Binder, a nanobody (VHH) of 113 residues, as it stood at the start: EVQLVESGGGVVQPGGSLRLSCVASRITLSDDWVAWYRQTPGNQRDWLATIESADRIEYADSVKGRFTVSRDNAKNTVYLQMNSLRPEDTALYYCRDDDYDYWGQGTLVTVSS
Target, a transporter from Eubacteriales, of which this may be a single domain: MFNLFNQSRANRRPPSGPPPNFVPTKGQGKKMNLNAAPLGGNNPATMAVDPGAIFPCVNRFVYIWPTNGPGFWAFVTFVGRRSIAGWRFGRRGFRYFGMDLRNIEEFFCN

Backbone model:
Amino acid sequence: MFNLFNQSRANRRPPSGPPPNFVPTKGQGKKMNLNAAPLGGNNPATMAVDPGAIFPCVNRFVYIWPTNGPGFWAFVTFVGRRSIAGWRFGRRGFRYFGMDLRNIEEFFCN
Amino acid sequence: EVQLVESGGGVVQPGGSLRLSCVASRITLSDDWVAWYRQTPGNQRDWLATIESADRIEYADSVKGRFTVSRDNAKNTVYLQMNSLRPEDTALYYCRDDDYDYWGQGTLVTVSS
């Protein structure tokens, strides 16, 4: 019976509805690289990246602030050891995306 | 086929101002998400700002308060107003439409004493 509810198949379809109508303010989320900040955190080799912080956001809308790029809403379907994947919301709807955890500065799980 | 052309770069002293223009051909920029980037030799392109609408403009922390993005739909043009320029703002500046994988030639900004 549990095989009929294999959660991996949800990764193949965009969410049916739009993301939340608001955009959170930077600072309202969690920093992905909190452990590296006191140590001068610009060196990737010294930064600790913990996927566990964003793992509870699986199958939810997450606002992501990248280290190099604009913030965006995404529907996260997968959290791995080094990356996330899901559906990024843009002007023309949802597009499938993947992103290295090191490229996430902050996220807000809705 | 799709062409975005940046202009308005030049040489300016620290503390000065420049306004860059991004003009598109073969696409309409109105209501498109348009972003500005810059690049120094040997480095990746750094995101600076994105305009999604008149009410929804986002800036990188490094330029917030100094740079302003605006749009003139009648001219199919997006602008980057750069104030309080610093030597570290010296770079090749690019605009990009979010839906198109295209980079123009860029416009060079040099901030030097």

Both chains are numbered sequentially from their first residue, so the binder's numbers do not follow an antibody scheme. The complexes are computed models, and each effect was called from a structure prediction model's interface score, with no laboratory measurement behind it.

The site on the target is strongly basic. Arg91 and Arg92 sit in a loop, with Arg95 on the strand that follows. Beside them lies a second loop, Asn68 to Gly71, containing Pro70, while Val23, Lys26, Tyr63 and Glu105 lie around the edge. In the starting model, the binder met the arginines with acids: Asp32 in CDR1 formed a salt bridge with Arg91, and in CDR3 Asp98 and Asp99 paired with Arg95 and Arg92. Trp33 packed against Gly90 and Arg91. Over the second loop, the framework residues Arg45 and Trp47 hydrogen-bonded to Asn68 through their own backbones, Trp47 also packed on Gly69 and Pro70, and Glu58 in CDR2 packed on Pro70 and hydrogen-bonded to the backbone of Gly71. Asp61 formed a salt bridge with Lys26 but lay close to the like-charged Glu105.

The first variant combined W33Y in CDR1 with D98E in CDR3. Trp33 had packed on the target's Gly90 and Arg91, and Asp98 had formed the salt bridge with Arg95. The interaction made by the W33Y, D98E variant was predicted to lose a great deal of strength against the parent, which was retained. The model settled on no reliable placement, so the new contacts cannot be read. Tyrosine offers less surface than tryptophan, and glutamate is longer than aspartate; either change may have mattered.

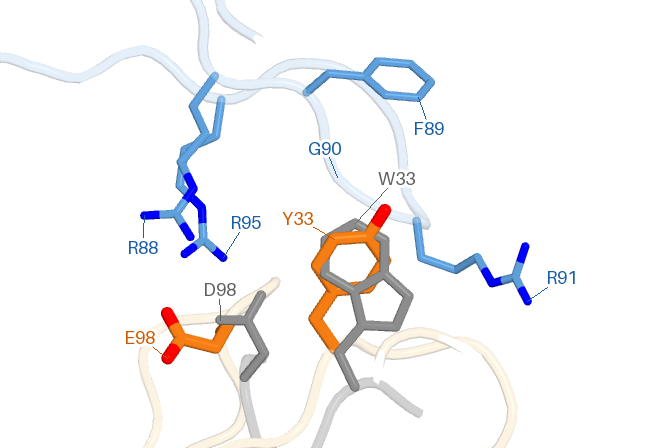
W33Y and D98E near target residues Arg91 and Arg95, with the old side chains in gray, the new ones in orange and the target in blue. The close-ups each come from a single predicted structure, whose polar contacts are dashed; the text counts only contacts that most of the models share.

Next came two CDR2 replacements, R56K and E58S. Arg56 had only grazed the target's Val23, whereas Glu58 had packed on Pro70 and hydrogen-bonded to the backbone of Gly71. The pair likely makes the binder, relative to the parent, a much looser one, and it was not carried forward. Its pose was too uncertain to interpret. Serine is shorter than glutamate and uncharged, so lost reach at position 58 is a plausible cause, though the two changes were not separated.

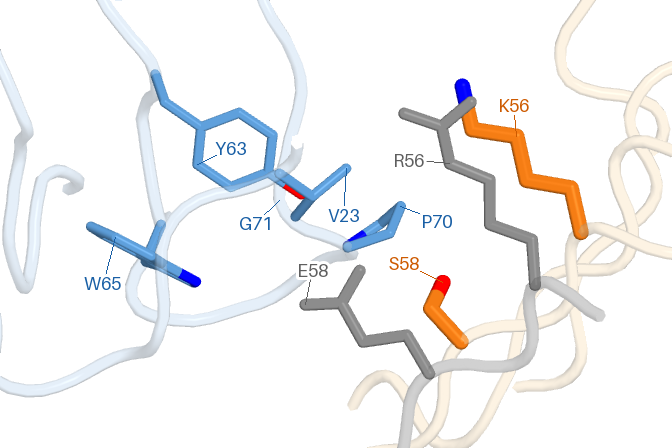
R56K and E58S in CDR2, beside target residues Val23, Tyr63 and Pro70.

The third variant carried a single replacement, D32I, at the CDR1 residue whose salt bridge held Arg91. In the presence of D32I, predicted binding to the target appears essentially unaffected, and the parent stayed in place. Ile32 only brushed Arg91 and Arg92, and Asp98 lost its salt bridge with Arg95. In exchange, Arg56 packed on Val23 and hydrogen-bonded to Tyr63, and Asp97 formed a salt bridge with Arg92. These gains may have offset the losses.

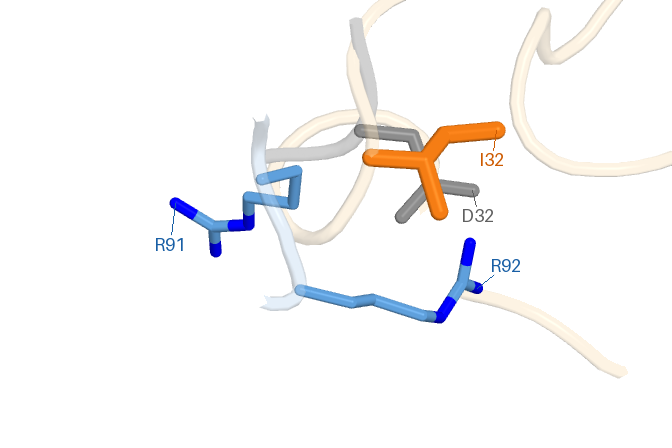
D32I in CDR1, facing target residues Arg91 and Arg92.

The same position was then given an aromatic ring, D32F, again in place of the aspartate paired with Arg91. Introduced into this binder, D32F is a predicted improvement for binding, and the variant became the new parent. Phe32 packed on Arg91, and Arg56 packed on Val23, although Asp98 again lost Arg95. A large aromatic side chain can cover an arginine broadly, which probably made up for the missing charge where isoleucine's slight contact only broke even.

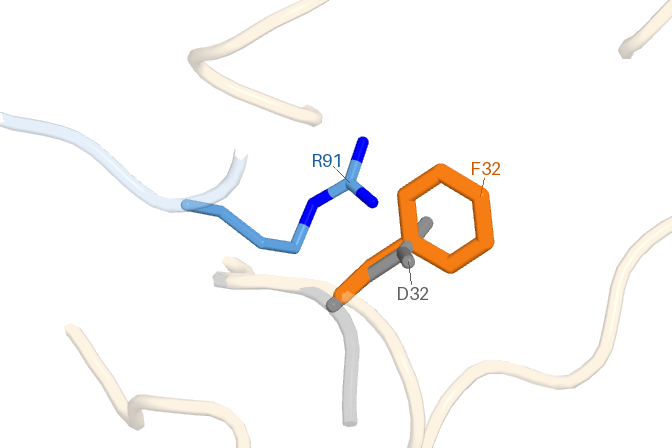
D32F in CDR1, against the target's Arg91.

In the following variant F32D was joined by D99Q. Phe32 had packed on Arg91; Asp99 had packed on Arg91 and Arg92 and formed a salt bridge with Arg91. The interaction made by this variant was predicted to be far weaker than the parent's, so the parent was kept. No dependable pose emerged. F32D alone would restore the starting sequence, which had ranked below the parent by a smaller margin, so the further fall came with D99Q. Glutamine is polar but uncharged and cannot form a salt bridge with arginine.

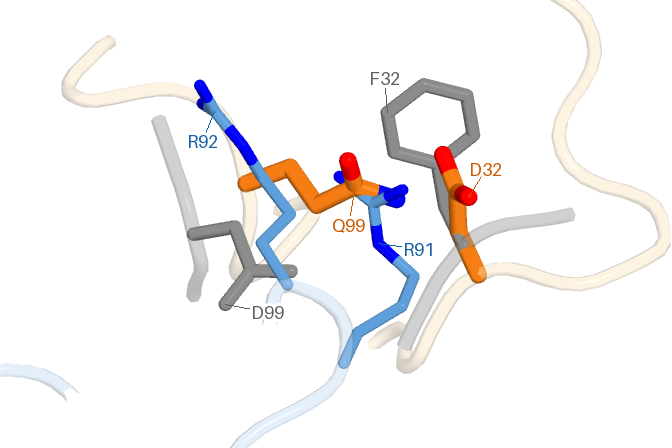
F32D and D99Q laid onto the parent's pose, near target residues Arg91 and Arg92.

D31S in CDR1 and D97F in CDR3 were tried together. Both aspartates had made only marginal contact with the target's Arg91. The two replacements likely make a much looser binder than the parent, which was left unchanged. With no trustworthy placement, the contacts do not explain the size of the fall; the removal of two negative charges near a basic surface is one possible reason.

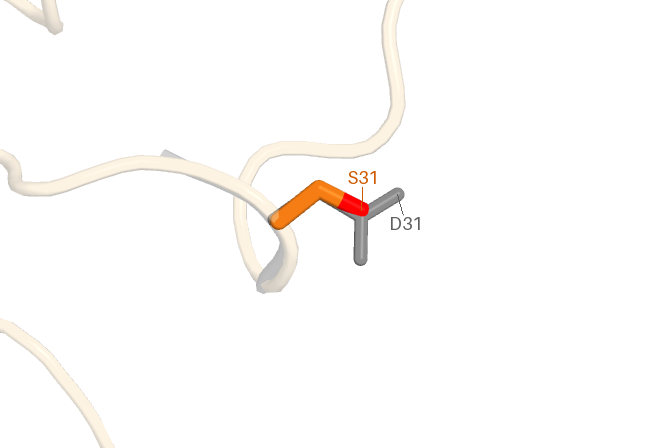
D31S in CDR1, laid onto the parent's pose, with no target residue close enough to be drawn.

The next pair was I57T in CDR2 and Y100D in CDR3. Ile57 had made no steady contact with the target, while Tyr100 had packed on Arg92. With both in place, predicted binding appears enhanced, and this variant became the parent. Thr57 remained without contact, but Asp100 formed a salt bridge with Arg92. Nearby, Asp99 now hydrogen-bonded to the backbone of Arg91 and, through its own backbone, to Arg95. The added negative charge opposite arginine is the likelier source of the gain, though I57T was never tested apart.

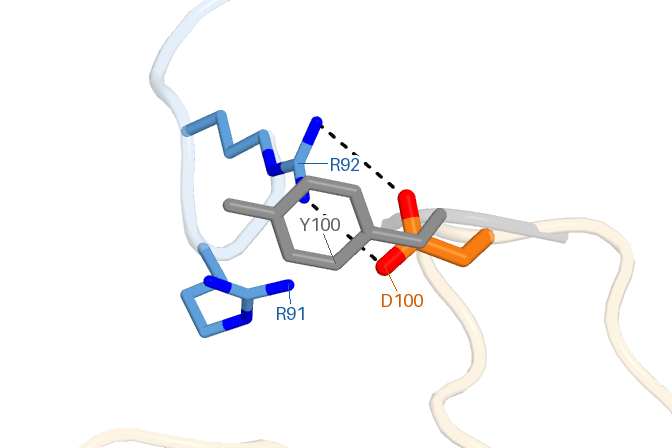
Y100D in CDR3, beside target residues Arg91 and Arg92.

D97G followed as a single replacement. In the new parent, Asp97 formed a salt bridge with the target's Arg91. Introduced into this binder, D97G is a severe predicted setback for binding, and it was dropped. The model gave no firm pose. Glycine has no side chain with which to answer the arginine's charge, which probably accounts for much of the loss.

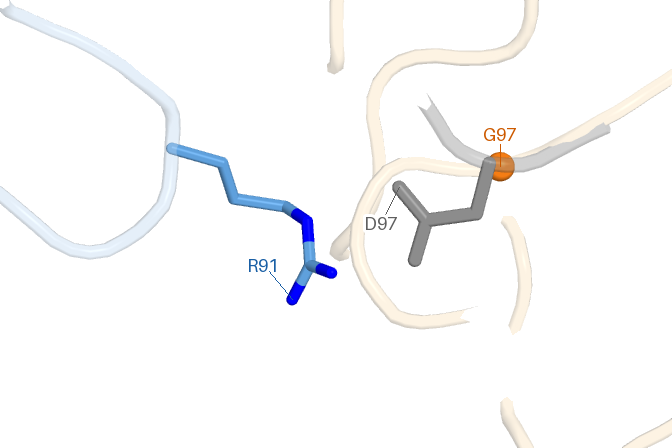
D97G in CDR3, laid onto the parent's pose, near the target's Arg91.

F32A and E58R were then combined. Phe32 had packed on Arg91, and Glu58 had packed on Pro70 and hydrogen-bonded to the backbone of Gly71. The interaction made by this variant was predicted to lose much of its strength against the parent, which stood. Ala32 hardly reached Arg91. Arg58 kept the bond to Gly71 and added one to Tyr63, but no longer packed on Pro70. Alanine's small side chain may explain part of the decline; the effect of E58R cannot be isolated.

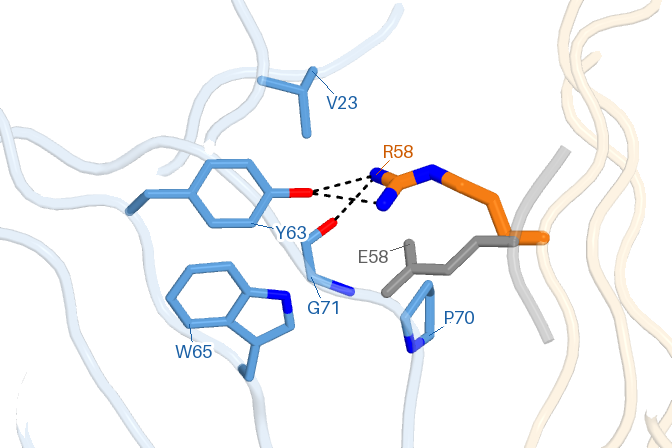
E58R in CDR2, among target residues Tyr63, Pro70 and Gly71.

D99Y tested one CDR3 position alone. Asp99 had hydrogen-bonded to the backbones of Arg91 and Arg92 and, through its own backbone, to Arg95. D99Y likely makes the binder looser than the parent, and was set aside. Tyr99 packed on Arg92 and Arg95, but the hydrogen bonds were gone. Aromatic packing apparently did not replace what the small acid supplied.

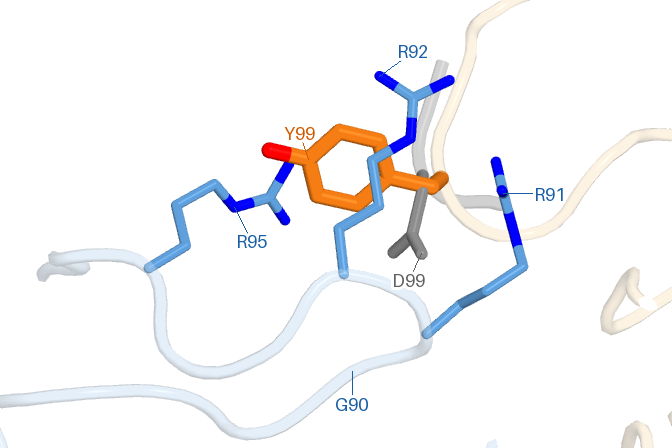
D99Y in CDR3, near target residues Arg91, Arg92 and Arg95.

F32I came paired with D100N. Phe32 had packed on Arg91, and Asp100 had formed the salt bridge with Arg92. With these replacements, predicted binding appears diminished, and the parent was retained. Ile32 still packed on Arg91, but Asn100 had no steady contact, and the contacts of Asp97 and Asp99 with the arginines were reduced as well. Asparagine is close to aspartate in size but lacks its charge, a likely contributor to the loss.

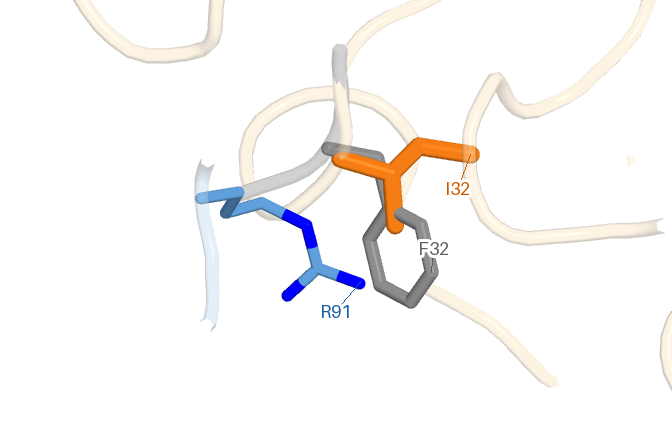
F32I in CDR1, against the target's Arg91.

D97Y returned to the aspartate that bridged to Arg91, this time offering a ring. Introduced alone into this binder, D97Y is a large predicted setback for binding, and it was not adopted. No confident arrangement was found. As with glycine at this position, the missing negative charge is the simplest explanation.

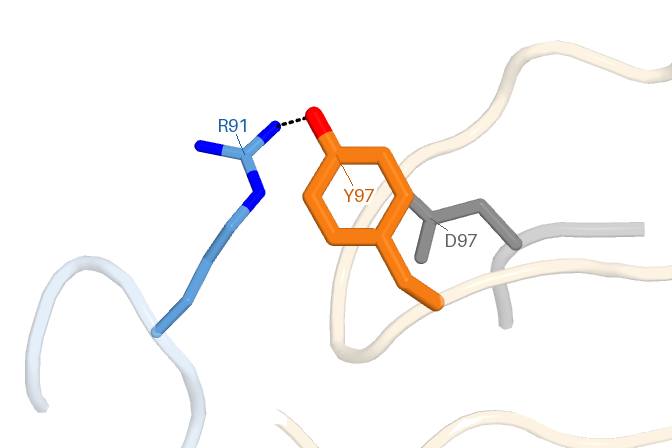
D97Y in CDR3, near the target's Arg91.

Two neighboring acids were next replaced by tryptophan, D99W and D100W. Asp99 had hydrogen-bonded to the backbones of Arg91 and Arg92, and Asp100 had formed a salt bridge with Arg92. The interaction made by this variant was predicted to be much weaker than the parent's, and the parent remained. Its pose could not be relied on. Two bulky, uncharged side chains had taken the place of two small acids, so lost charge, crowding or both may be responsible.

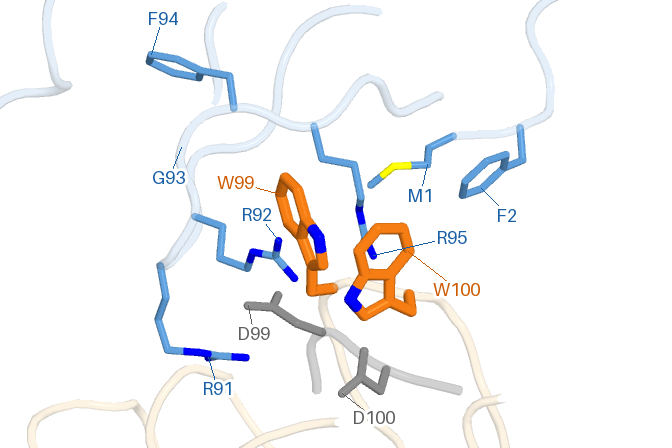
D99W and D100W in CDR3, around target residues Arg91, Arg92 and Arg95.

L29I in CDR1 and E52F in CDR2 concerned residues with no steady contact to the target. Together they likely make the binder tighter than the parent, and the variant became the new parent. Ile29 still made no contact, and Phe52 only skimmed Pro70 and Gly71. Glu58 gained a hydrogen bond to Tyr63 while losing its packing on Pro70. These modest shifts do not fully explain the gain, nor do they show which replacement produced it.

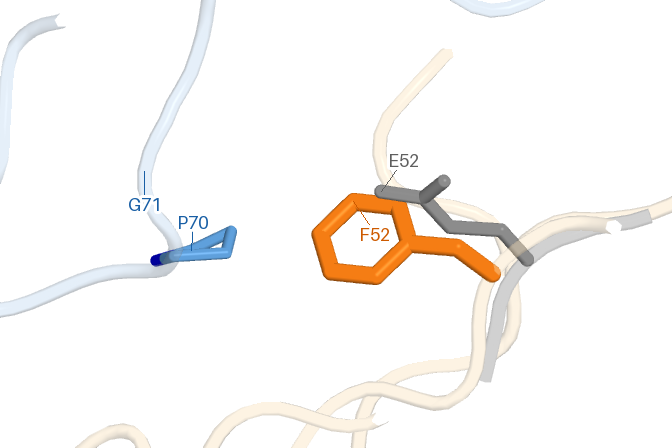
E52F in CDR2, beside target residues Pro70 and Gly71.

F32Y and D99P were tried together. Phe32 had packed on Arg91, and Asp99 had hydrogen-bonded to the backbones of Arg91 and Arg92. In their presence, predicted binding appears greatly diminished, and the parent was kept. Tyr32 still packed on Arg91, but Pro99 made no steady contact. Asp97 and Asp98 both bridged to Arg92, while Asp100 lost it. Proline cannot supply aspartate's charge or side-chain hydrogen bonds, so D99P is the likelier culprit.

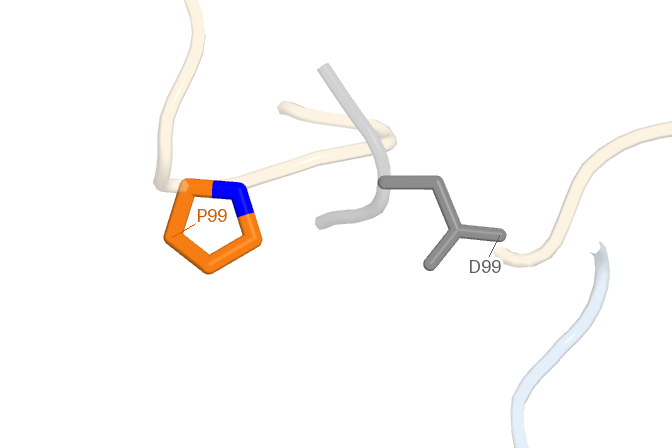
D99P in CDR3, with the parent laid onto the variant's pose and no target residue close enough to be drawn.

D97Y reappeared in the company of D31V. Asp31 had just grazed Arg91, and Asp97 had formed its salt bridge there. Introduced into this binder, the pair is a predicted setback for binding, and it was not kept. Val31 lost touch with the target. Tyr97 packed on Arg91 and hydrogen-bonded to it, but Trp33 moved from Gly90 and Arg91 to Pro70, and Asp99 lost its bond to the backbone of Arg91. An uncharged tyrosine seems a poor substitute for the acid, even when it makes contact.

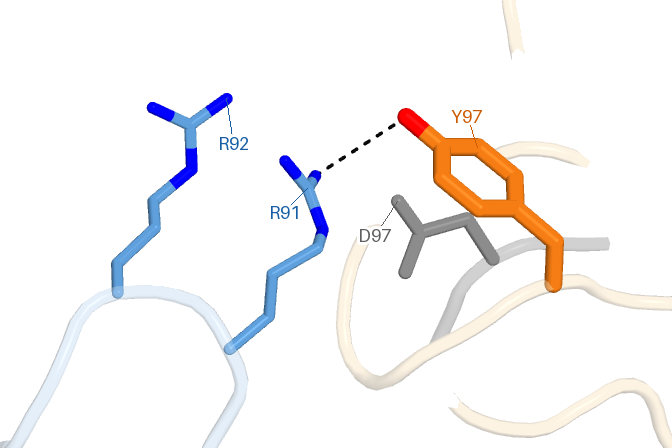
D97Y in CDR3, near target residues Arg91 and Arg92.

E58D and D97E altered side-chain length while keeping the charge. Glu58 had hydrogen-bonded to Tyr63 and to the backbone of Gly71, and Asp97 had bridged to Arg91. The interaction made by this variant was predicted to lose strength against the parent, which held its place. Glu97 preserved the salt bridge. Asp58 kept Gly71 and packed on Pro70 but lost Tyr63, while Asp99 lost its bonds to the arginine backbones and Asp100 its bridge to Arg92. Length therefore appears to matter as well as charge, though the two positions were not separated.

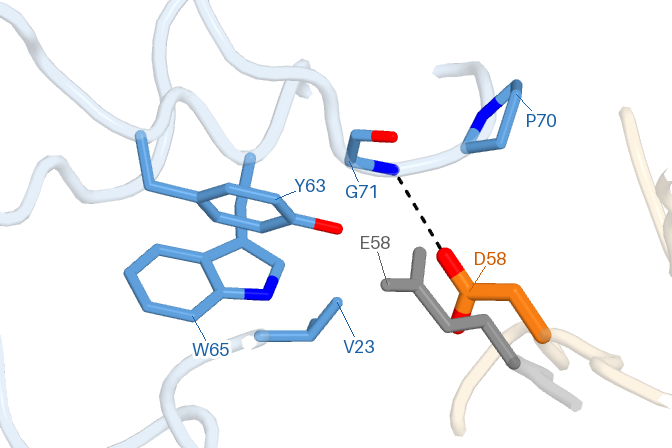
E58D in CDR2, among target residues Tyr63, Pro70 and Gly71.

E58L was combined with D99R. Glu58 had bonded to Tyr63 and the backbone of Gly71, and Asp99 to the backbones of Arg91 and Arg92. The pair likely makes a far looser binder than the parent, which was again retained. No usable pose resulted. Leucine cannot make glutamate's hydrogen bonds, and arginine brings positive charge to an already positive surface; repulsion there is a reasonable inference.

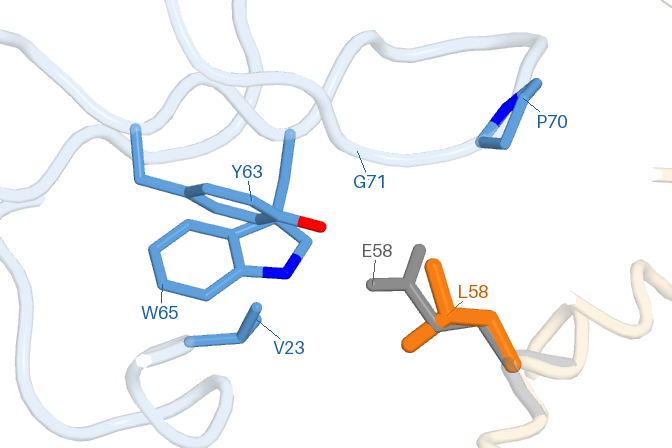
E58L in CDR2, laid onto the parent's pose, near target residues Tyr63, Pro70 and Gly71.

The best design overall was therefore the parent carrying L29I, D32F, E52F, I57T and Y100D, predicted to be far better than the starting binder, with moderate confidence in its interface: EVQLVESGGGVVQPGGSLRLSCVASRITISDFWVAWYRQTPGNQRDWLATIFSADRTEYADSVKGRFTVSRDNAKNTVYLQMNSLRPEDTALYYCRDDDDDYWGQGTLVTVSS

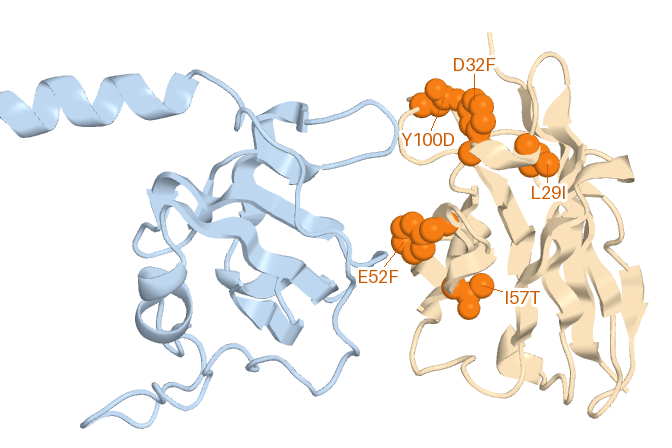
The whole final complex, with the target in pale blue, the binder in pale orange and the side chains that differ from the start as orange spheres.

The predictions favor a binder that meets this target's arginines with short acids in CDR3. Asp97 is the best supported, since glycine and tyrosine each cost heavily there on their own. Asp99 is also favored: tyrosine alone weakened the predicted interface, and glutamine, tryptophan, proline and arginine all appeared in losing pairs. Asp100 looks useful opposite Arg92, although its arrival was coupled to I57T and its replacements were never tested alone.

At position 32, the predictions favor phenylalanine packed on Arg91 over aspartate or isoleucine; alanine and tyrosine were seen only in losing pairs. At position 58, glutamate suits the Tyr63 and Gly71 region, and serine, arginine, aspartate and leucine all fell short, each alongside another change. Trp33 covers Gly90 and Arg91, and its one replacement, also in a pair, fared badly. Arg45 and Trp47 hold Asn68 through their backbones, but neither was varied. What to avoid, on this evidence, is neutralizing the CDR3 acids, adding positive charge beside the arginines, or trusting that a new aromatic contact will repay a lost acid.